The target was an aspartic peptidase DDI1-type domain-containing protein from Poaceae.

Target sequence: MPSECVKMTTECSAAIMDAPLQKNADPRCPTIPCSIGALNIDKALCDLGASVSVMPKSVFNKMKLPKPEPTSMCLELADRSVRYPEGIAEDVPVKIGENLVPVDFIILEMGRDSKSPLILGRPFLKTAQANINIGKGKIKFNINGKSSSFKFRPRYKMCRAIEVDEA

Starting minibinder sequence: QLNAFYKYLRSLMEAYASEENYWRLAKIYFKYMKRAKREYAEGKLRTAEDYQRMLDEFLRDIREEAAQ

Here is the predicted structure of the unmutated complex.
């Protein structure tokens, strides 16, 4: 079967290549807290430009999940370099606020695992009915009729992380 | 209400969950969410009896998986 090559955004590519995002123009992607089982993730990157969701292999290895399923998919980064996933983990239960959402993750080995973010791409954001207000620094989800809202950093200021609002 | 049914299924799944089985039980929960959404849209999930039948099947699957 032919390989599928998925083009990654500049922000996702920077995260995968372990490039510092703080040195670029103001970040435009919100981050949210989430958890997978007992693992808490303070800042998962929400990227509407990413056609897939990506999980660092180091994060995957901390979970008691089955081995990733094989895939012929490849990722083309913004610099045209190609990365080959370890596999796909399907229907990973991701808790966001009070909501449990199934997410398919491409498992990718990344160079600096402690800094590599979980990437929540367009399929997740559409399932979660995400509304992103960059001006107010808010992202809102509507999952199974339940609303959740999160604040993220204002673009003009490197402030402390914004507290998660309860519905 | 479909959303109330989802919350109920989730609470039942979580009552059986452990660190070792959580992912497998969560898959059963997602399977039934998808099934419930489909049957609701097809008009096959309308009465209390329809919901009870699906709930009984869900609990059977959850209990069997949790017992392994």

None of these binders was made or assayed; all structures and binding effects were computed.

## Mutant 1: Y29I

With Y29I, the binder was predicted to hold the target less firmly. In the parent, here the starting design, Tyr29 on helix 2 lay against target Leu100. The mutant could not be placed reliably, so its contacts were unknown, but the shorter, branched isoleucine may have covered the leucine less well than the ring did. Tyr29 was kept.

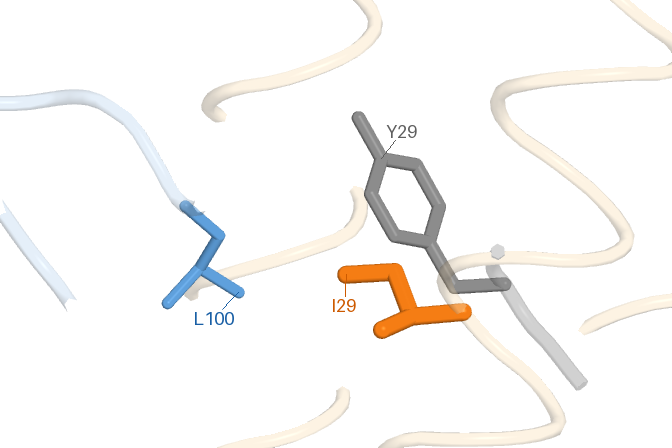
Y29I beside target Leu100, with the old side chain in gray, the new one in orange and the target in blue. Throughout, dashed lines are the polar contacts of just the one model drawn; the text follows the consensus of the predictions, so the two can differ.

## Mutant 2: F30T

Where F30T was made, predicted affinity fell sharply. The parent's Phe30, on helix 2, rested on a nonpolar patch formed by target Pro93, Leu100, Val101 and Pro102. No dependable binding arrangement emerged for the mutant. A small, partly polar threonine would probably leave much of that patch uncovered, and the substitution was dropped.

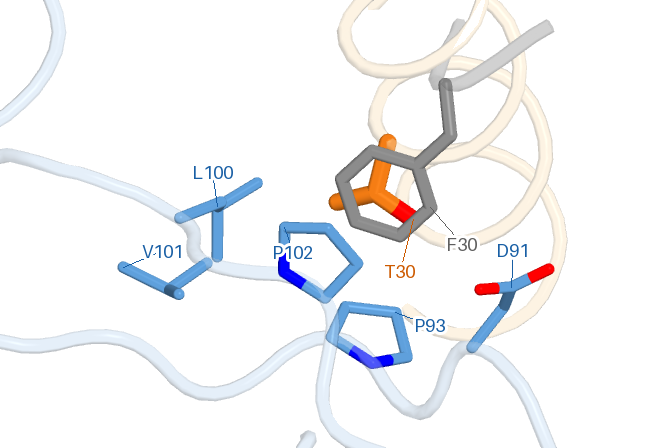
F30T with target Asp91, Pro93, Leu100, Val101 and Pro102.

## Mutant 3: Y29H

Y29H pushed predicted binding downward. Histidine kept a ring at the binder position facing target Leu100, but a smaller and more polar one, and the modelled complex was uncertain. Together with Y29I, this suggested that the leucine was best served by a broad, largely nonpolar face. The parent was unchanged.

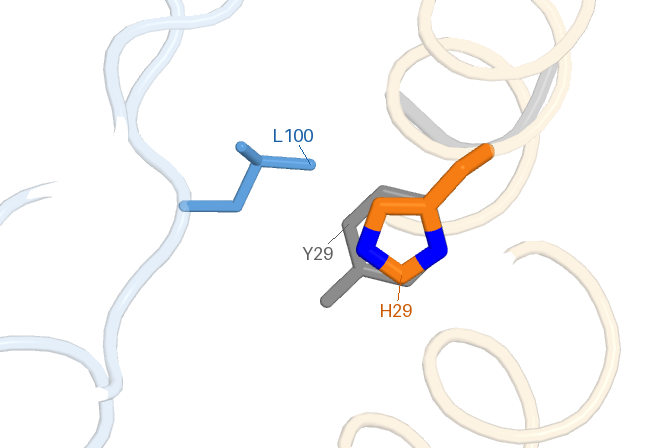
Y29H next to target Leu100.

## Mutant 4: R10E

Given R10E, the binder was expected to bind about as well as the parent. Arg10, on helix 1, had hydrogen-bonded to the backbone of target Glu98 and touched Leu100, while sitting near the similarly charged Lys95. Glu10 traded those interactions for a salt bridge to Lys95, which binder Glu14 also reached.

Elsewhere, binder Lys7 left the vicinity of target Lys146 and bonded to the Glu98 backbone, while binder Asn3 lost its bond to the backbone of target Asn144. Gains and losses apparently cancelled, and Arg10 stayed.

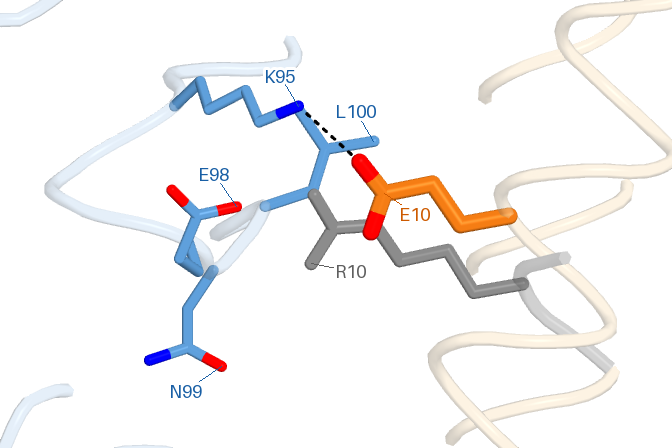
R10E among target Lys95, Glu98, Asn99 and Leu100.

## Mutant 5: F30Y

For F30Y, the expectation was greatly diminished binding. Tyrosine added only a hydroxyl to the binder ring seated between target Pro93 and Pro102, yet the mutant had no trustworthy placement. The site may have lacked room for that group, or a partner to compensate for burying it. Phe30 was retained.

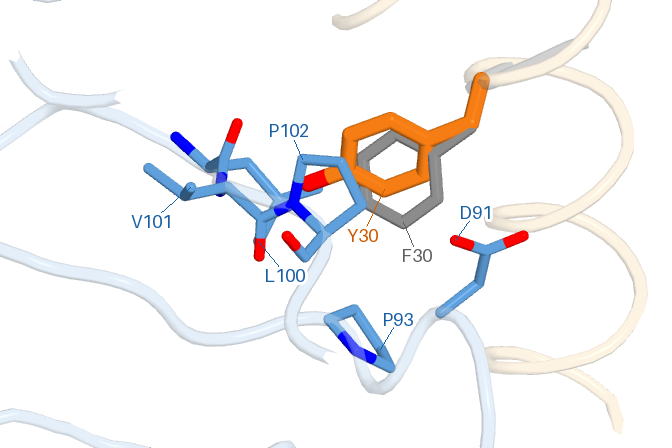
F30Y laid onto the parent's pose, with target Asp91, Pro93, Leu100, Val101 and Pro102.

## Mutant 6: F30I

When F30I was introduced, the predicted complex was far weaker. Its geometry was too uncertain to assign contacts to binder Ile30. Since isoleucine is also hydrophobic, the target patch around Pro93 and Val101 seemed to need the reach and flat shape of phenylalanine as well as its nonpolar character. The mutant was set aside.

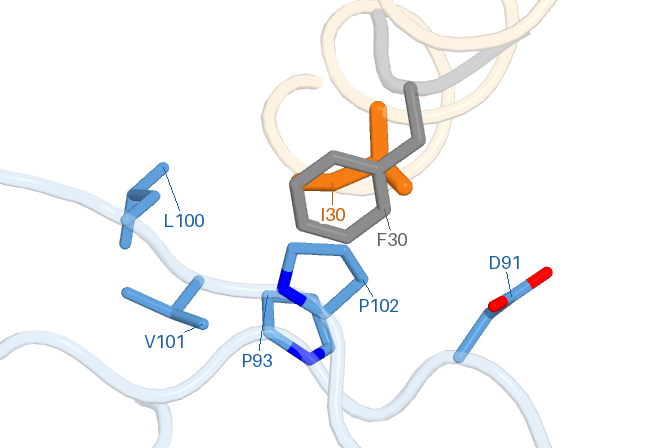
F30I facing target Asp91, Pro93, Leu100, Val101 and Pro102.

## Mutant 7: Y22M

With Y22M, the modelled binder held the target less firmly. Tyr22, early in helix 2, had lain over target Gly37 and Pro93; where the methionine would sit was unresolved. Glycine and proline offer surfaces that suit an aromatic ring, which a flexible chain may have matched poorly. Tyr22 remained.

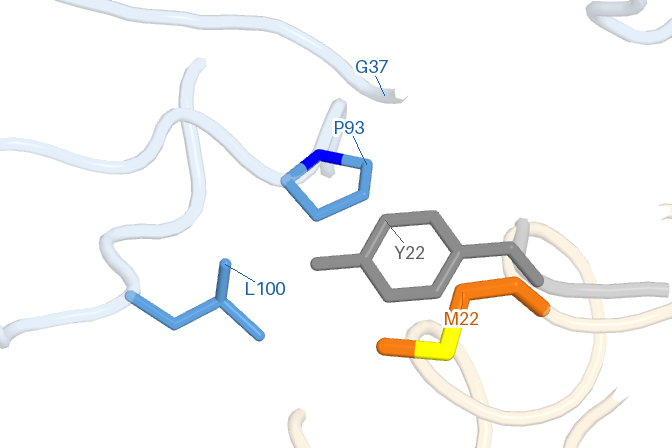
Y22M near target Gly37, Pro93 and Leu100.

## Mutant 8: W23F

Where W23F was made, computed affinity climbed. Trp23, on binder helix 2, had contacted target Leu65, Pro66 and Pro93. Phe23 kept Leu65 and Pro93, gave up Pro66 and reached Ile36 and Met63. The smaller ring, which has no polar NH, probably settled more snugly among these hydrophobic side chains. This mutant became the parent.

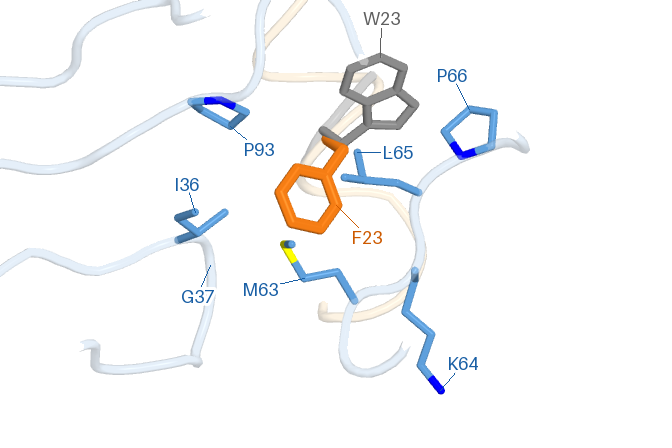
W23F with target Ile36, Met63, Leu65, Pro66 and Pro93.

## Mutant 9: A26E

A26E drove predicted binding steeply downward. The methyl group of binder Ala26, on helix 2 between Phe23 and Phe30, had sat directly against target Pro93. The mutant gave no credible docked structure. Glutamate likely brought both excess bulk and an unpaired charge into a close nonpolar contact, and Ala26 was kept.

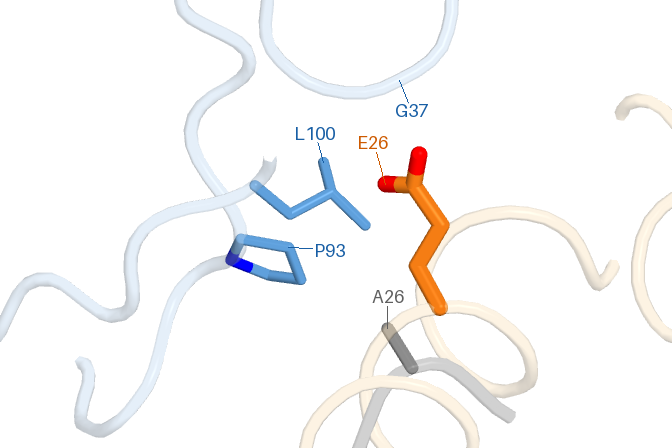
A26E beside target Gly37, Pro93 and Leu100.

## Mutant 10: K7N

Once given K7N, the binder was predicted to bind the target better. Lys7, on helix 1, had placed a positive charge close to target Lys146. The neutral Asn7 only grazed target Asn99, Asn144 and Lys146, while binder Glu14 gained a salt bridge to target Lys95. Relief of repulsion, perhaps helped by that bridge, was a plausible explanation. K7N was carried forward.

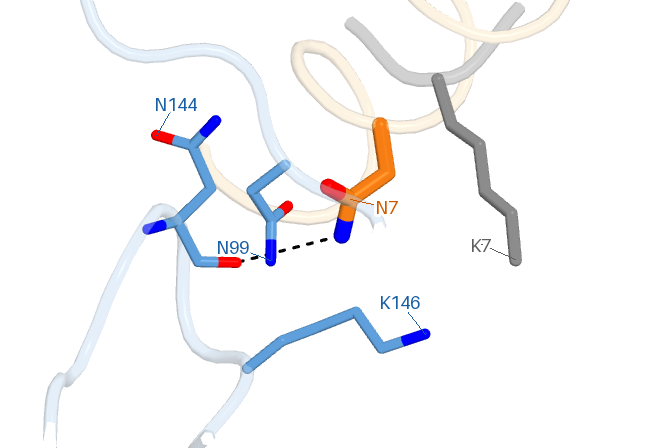
K7N among target Asn99, Asn144 and Lys146.

## Mutant 11: R10Q

Given R10Q, improved binding was expected. In this parent, Arg10 hydrogen-bonded to the backbone of target Glu98 and leaned on Glu98 and Leu100. Gln10 still lay against Leu100 and bonded to the backbones of both residues. Its amide can donate and accept hydrogen bonds, which probably suited this stretch of main chain better than arginine, whose side chain only donates. The substitution joined the parent.

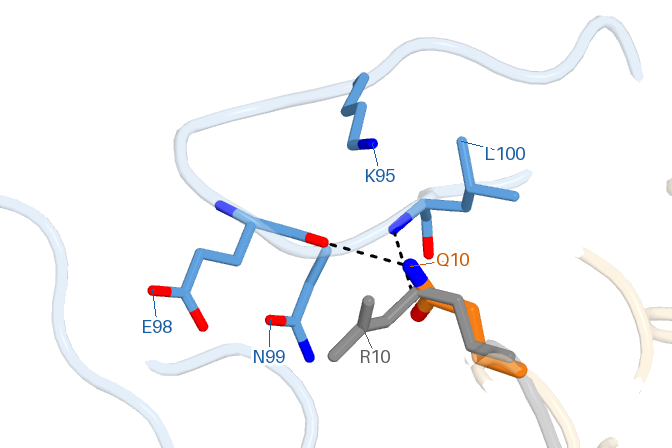
R10Q alongside target Lys95, Glu98, Asn99 and Leu100.

## Mutant 12: M33A

When M33A was introduced, the predicted strength of the complex was about the same. Met33, on binder helix 2, had touched target Pro102, whereas Ala33 made no consistent contact. That interaction seemed to contribute little, possibly because binder Phe30 also covered the proline. With no clear gain, Met33 stayed.

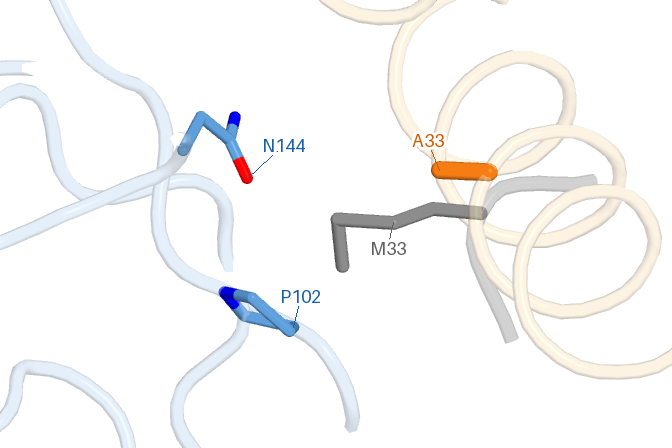
M33A near target Pro102 and Asn144.

## Mutant 13: Y6I

With Y6I, the binder was computed to hold the target more firmly. Both Tyr6 and Ile6, on helix 1, rested against target Asn144, but in the mutant binder Lys37 also hydrogen-bonded to that asparagine. The smaller side chain may have let the lysine approach from helix 2. This mutant became the parent.

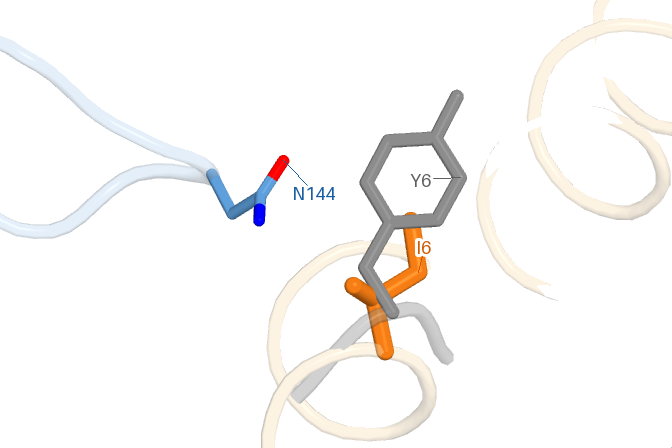
Y6I next to target Asn144.

## Mutant 14: F30Y

Where F30Y was made in the updated parent, predicted affinity dropped steeply, as it had before. This time the contacts could be read. Binder Phe30 had touched target Asp91, Pro93, Leu100, Val101 and Pro102, and Tyr30 lost Leu100 and Val101. The hydroxyl appeared to displace the ring from the hydrophobic part of its seat. Phe30 was kept.

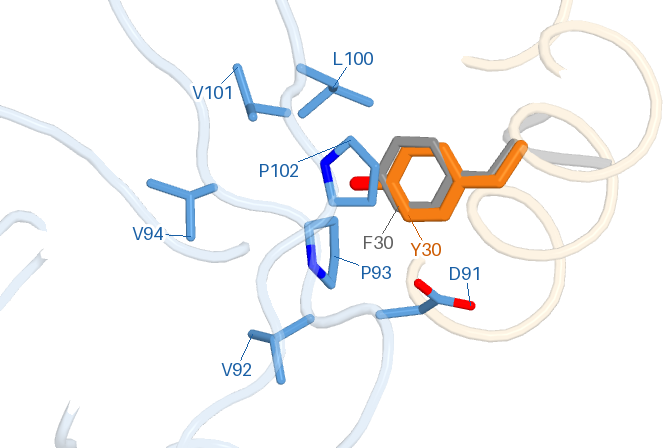
F30Y with target Asp91 through Val94 and Leu100 through Pro102.

## Mutant 15: N3Y

N3Y moved predicted binding essentially nowhere. Asn3, near the start of binder helix 1, lay against target loop residues Asn144 and Gly145, and Tyr3 did the same. The larger ring found no new partner, suggesting a tolerant position at the edge of the interface. Asn3 was retained.

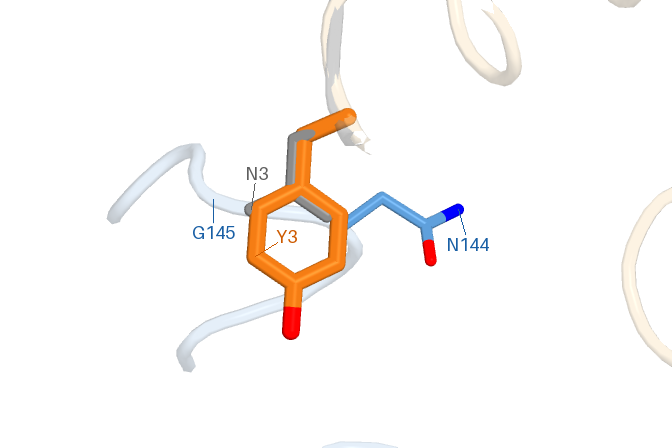
N3Y beside target Asn144 and Gly145.

## Mutant 16: F30Q

Given F30Q, the binder was expected to bind the target far worse. Gln30 hydrogen-bonded to the backbone of target Glu90 and still touched Asp91, but lost the phenylalanine's contacts with Pro93, Leu100, Val101 and Pro102. Binder Asn7 also lost contact with target Lys146. The new polar bond apparently could not replace the nonpolar packing, and the parent stood.

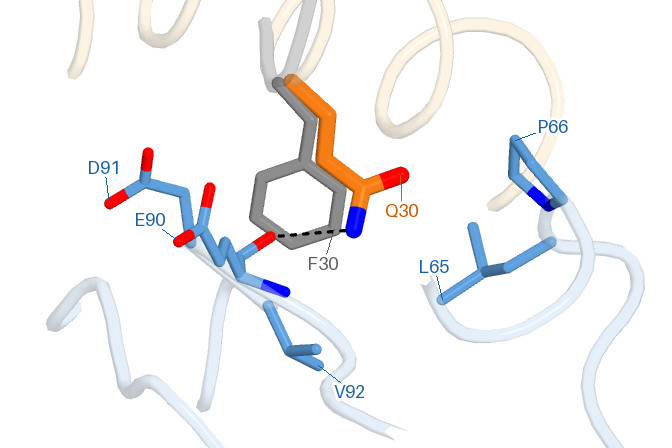
F30Q with the parent laid onto the mutant's pose, showing target Leu65, Pro66, Glu90, Asp91 and Val92.

## Mutant 17: Q10E

For Q10E, the prediction was diminished binding. Binder Glu10 stayed against target Leu100 and formed a salt bridge with Lys146, but lost the glutamine's bonds to the Glu98 and Leu100 backbones. A carboxylate has nearly the shape of an amide but lacks its donor group, which likely mattered more here than the added charge pair. Gln10 remained.

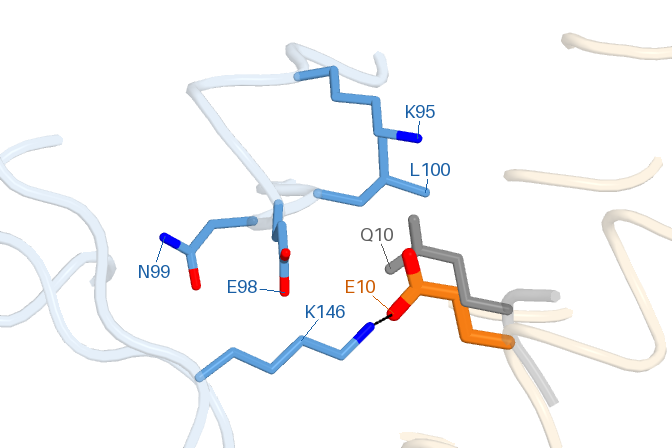
Q10E among target Lys95, Glu98, Asn99, Leu100 and Lys146.

## Mutant 18: Q10L

When Q10L was introduced, the modelled complex was weaker. Binder Leu10 preserved the contact with target Leu100, but its side chain could not hydrogen-bond to either backbone site. Like Q10E, this pointed to those bonds as the source of glutamine's advantage. The substitution was not kept.

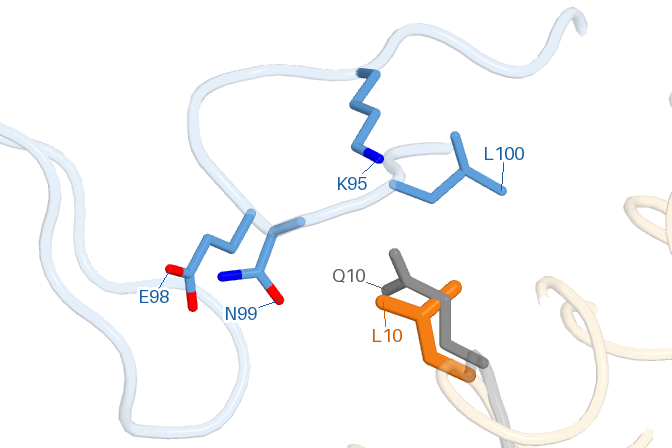
Q10L near target Lys95, Glu98, Asn99 and Leu100.

## Mutant 19: K27I

K27I pushed computed binding downward. Lys27, on binder helix 2, had only brushed target Glu90 and Asp91, while Ile27 settled against Asp91. The contacts alone did not explain the loss, although lysine may have offered a longer-range attraction to these acidic residues. Lys27 was retained.

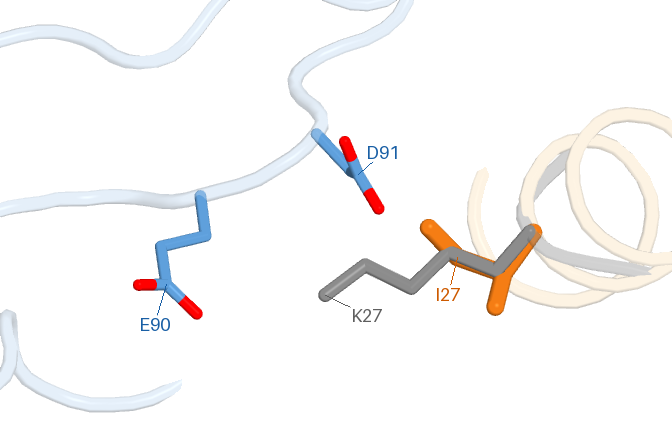
K27I facing target Glu90 and Asp91.

## Final design and interface preferences

The best design was mutant 13, carrying Y6I/K7N/R10Q/W23F, and it was predicted to bind far better than the starting minibinder.

Final sequence: QLNAFINYLQSLMEAYASEENYFRLAKIYFKYMKRAKREYAEGKLRTAEDYQRMLDEFLRDIREEAAQ

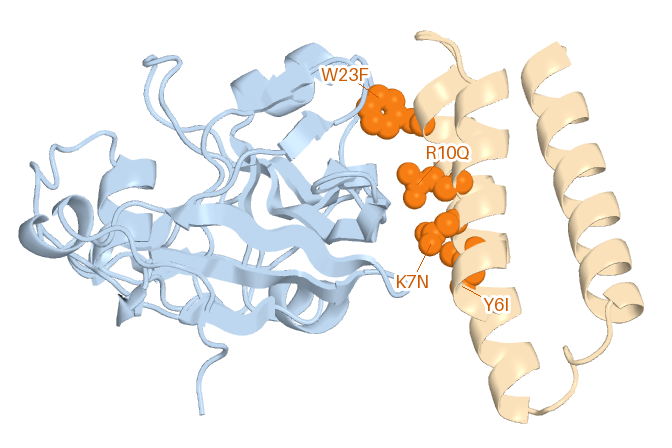
The whole final complex, with the target in pale blue, the binder in pale orange and side chains that differ from the start as orange spheres.

The predictions favored a binder whose helix 2 covered the nonpolar target surface around Pro93 and Leu100 through Pro102. The most sensitive binder positions were Phe30, where every replacement tried was far worse, and Ala26, where glutamate was similarly costly. Tyrosine was preferred at 22 and 29, and phenylalanine over tryptophan at 23, facing target Ile36, Met63 and Leu65.

On helix 1, they favored glutamine at 10 to bond with the target's Glu98 and Leu100 backbones, neutral asparagine at 7 near target Lys146, and isoleucine at 6 against target Asn144. In the final model, binder Asn7 also hydrogen-bonded to target Asn99 and the Asn144 backbone. Binder Glu14, Lys34 and Lys37 paired with target Lys95, Asp91 and Asn144, respectively, though none was varied. Binder positions 3 and 33 tolerated the substitutions tried.

The predictions argued against polar or nonaromatic side chains at binder position 30, a bulky charged one at 26, lysine at 7, isoleucine in place of Lys27, and giving up the backbone hydrogen bonds at 10.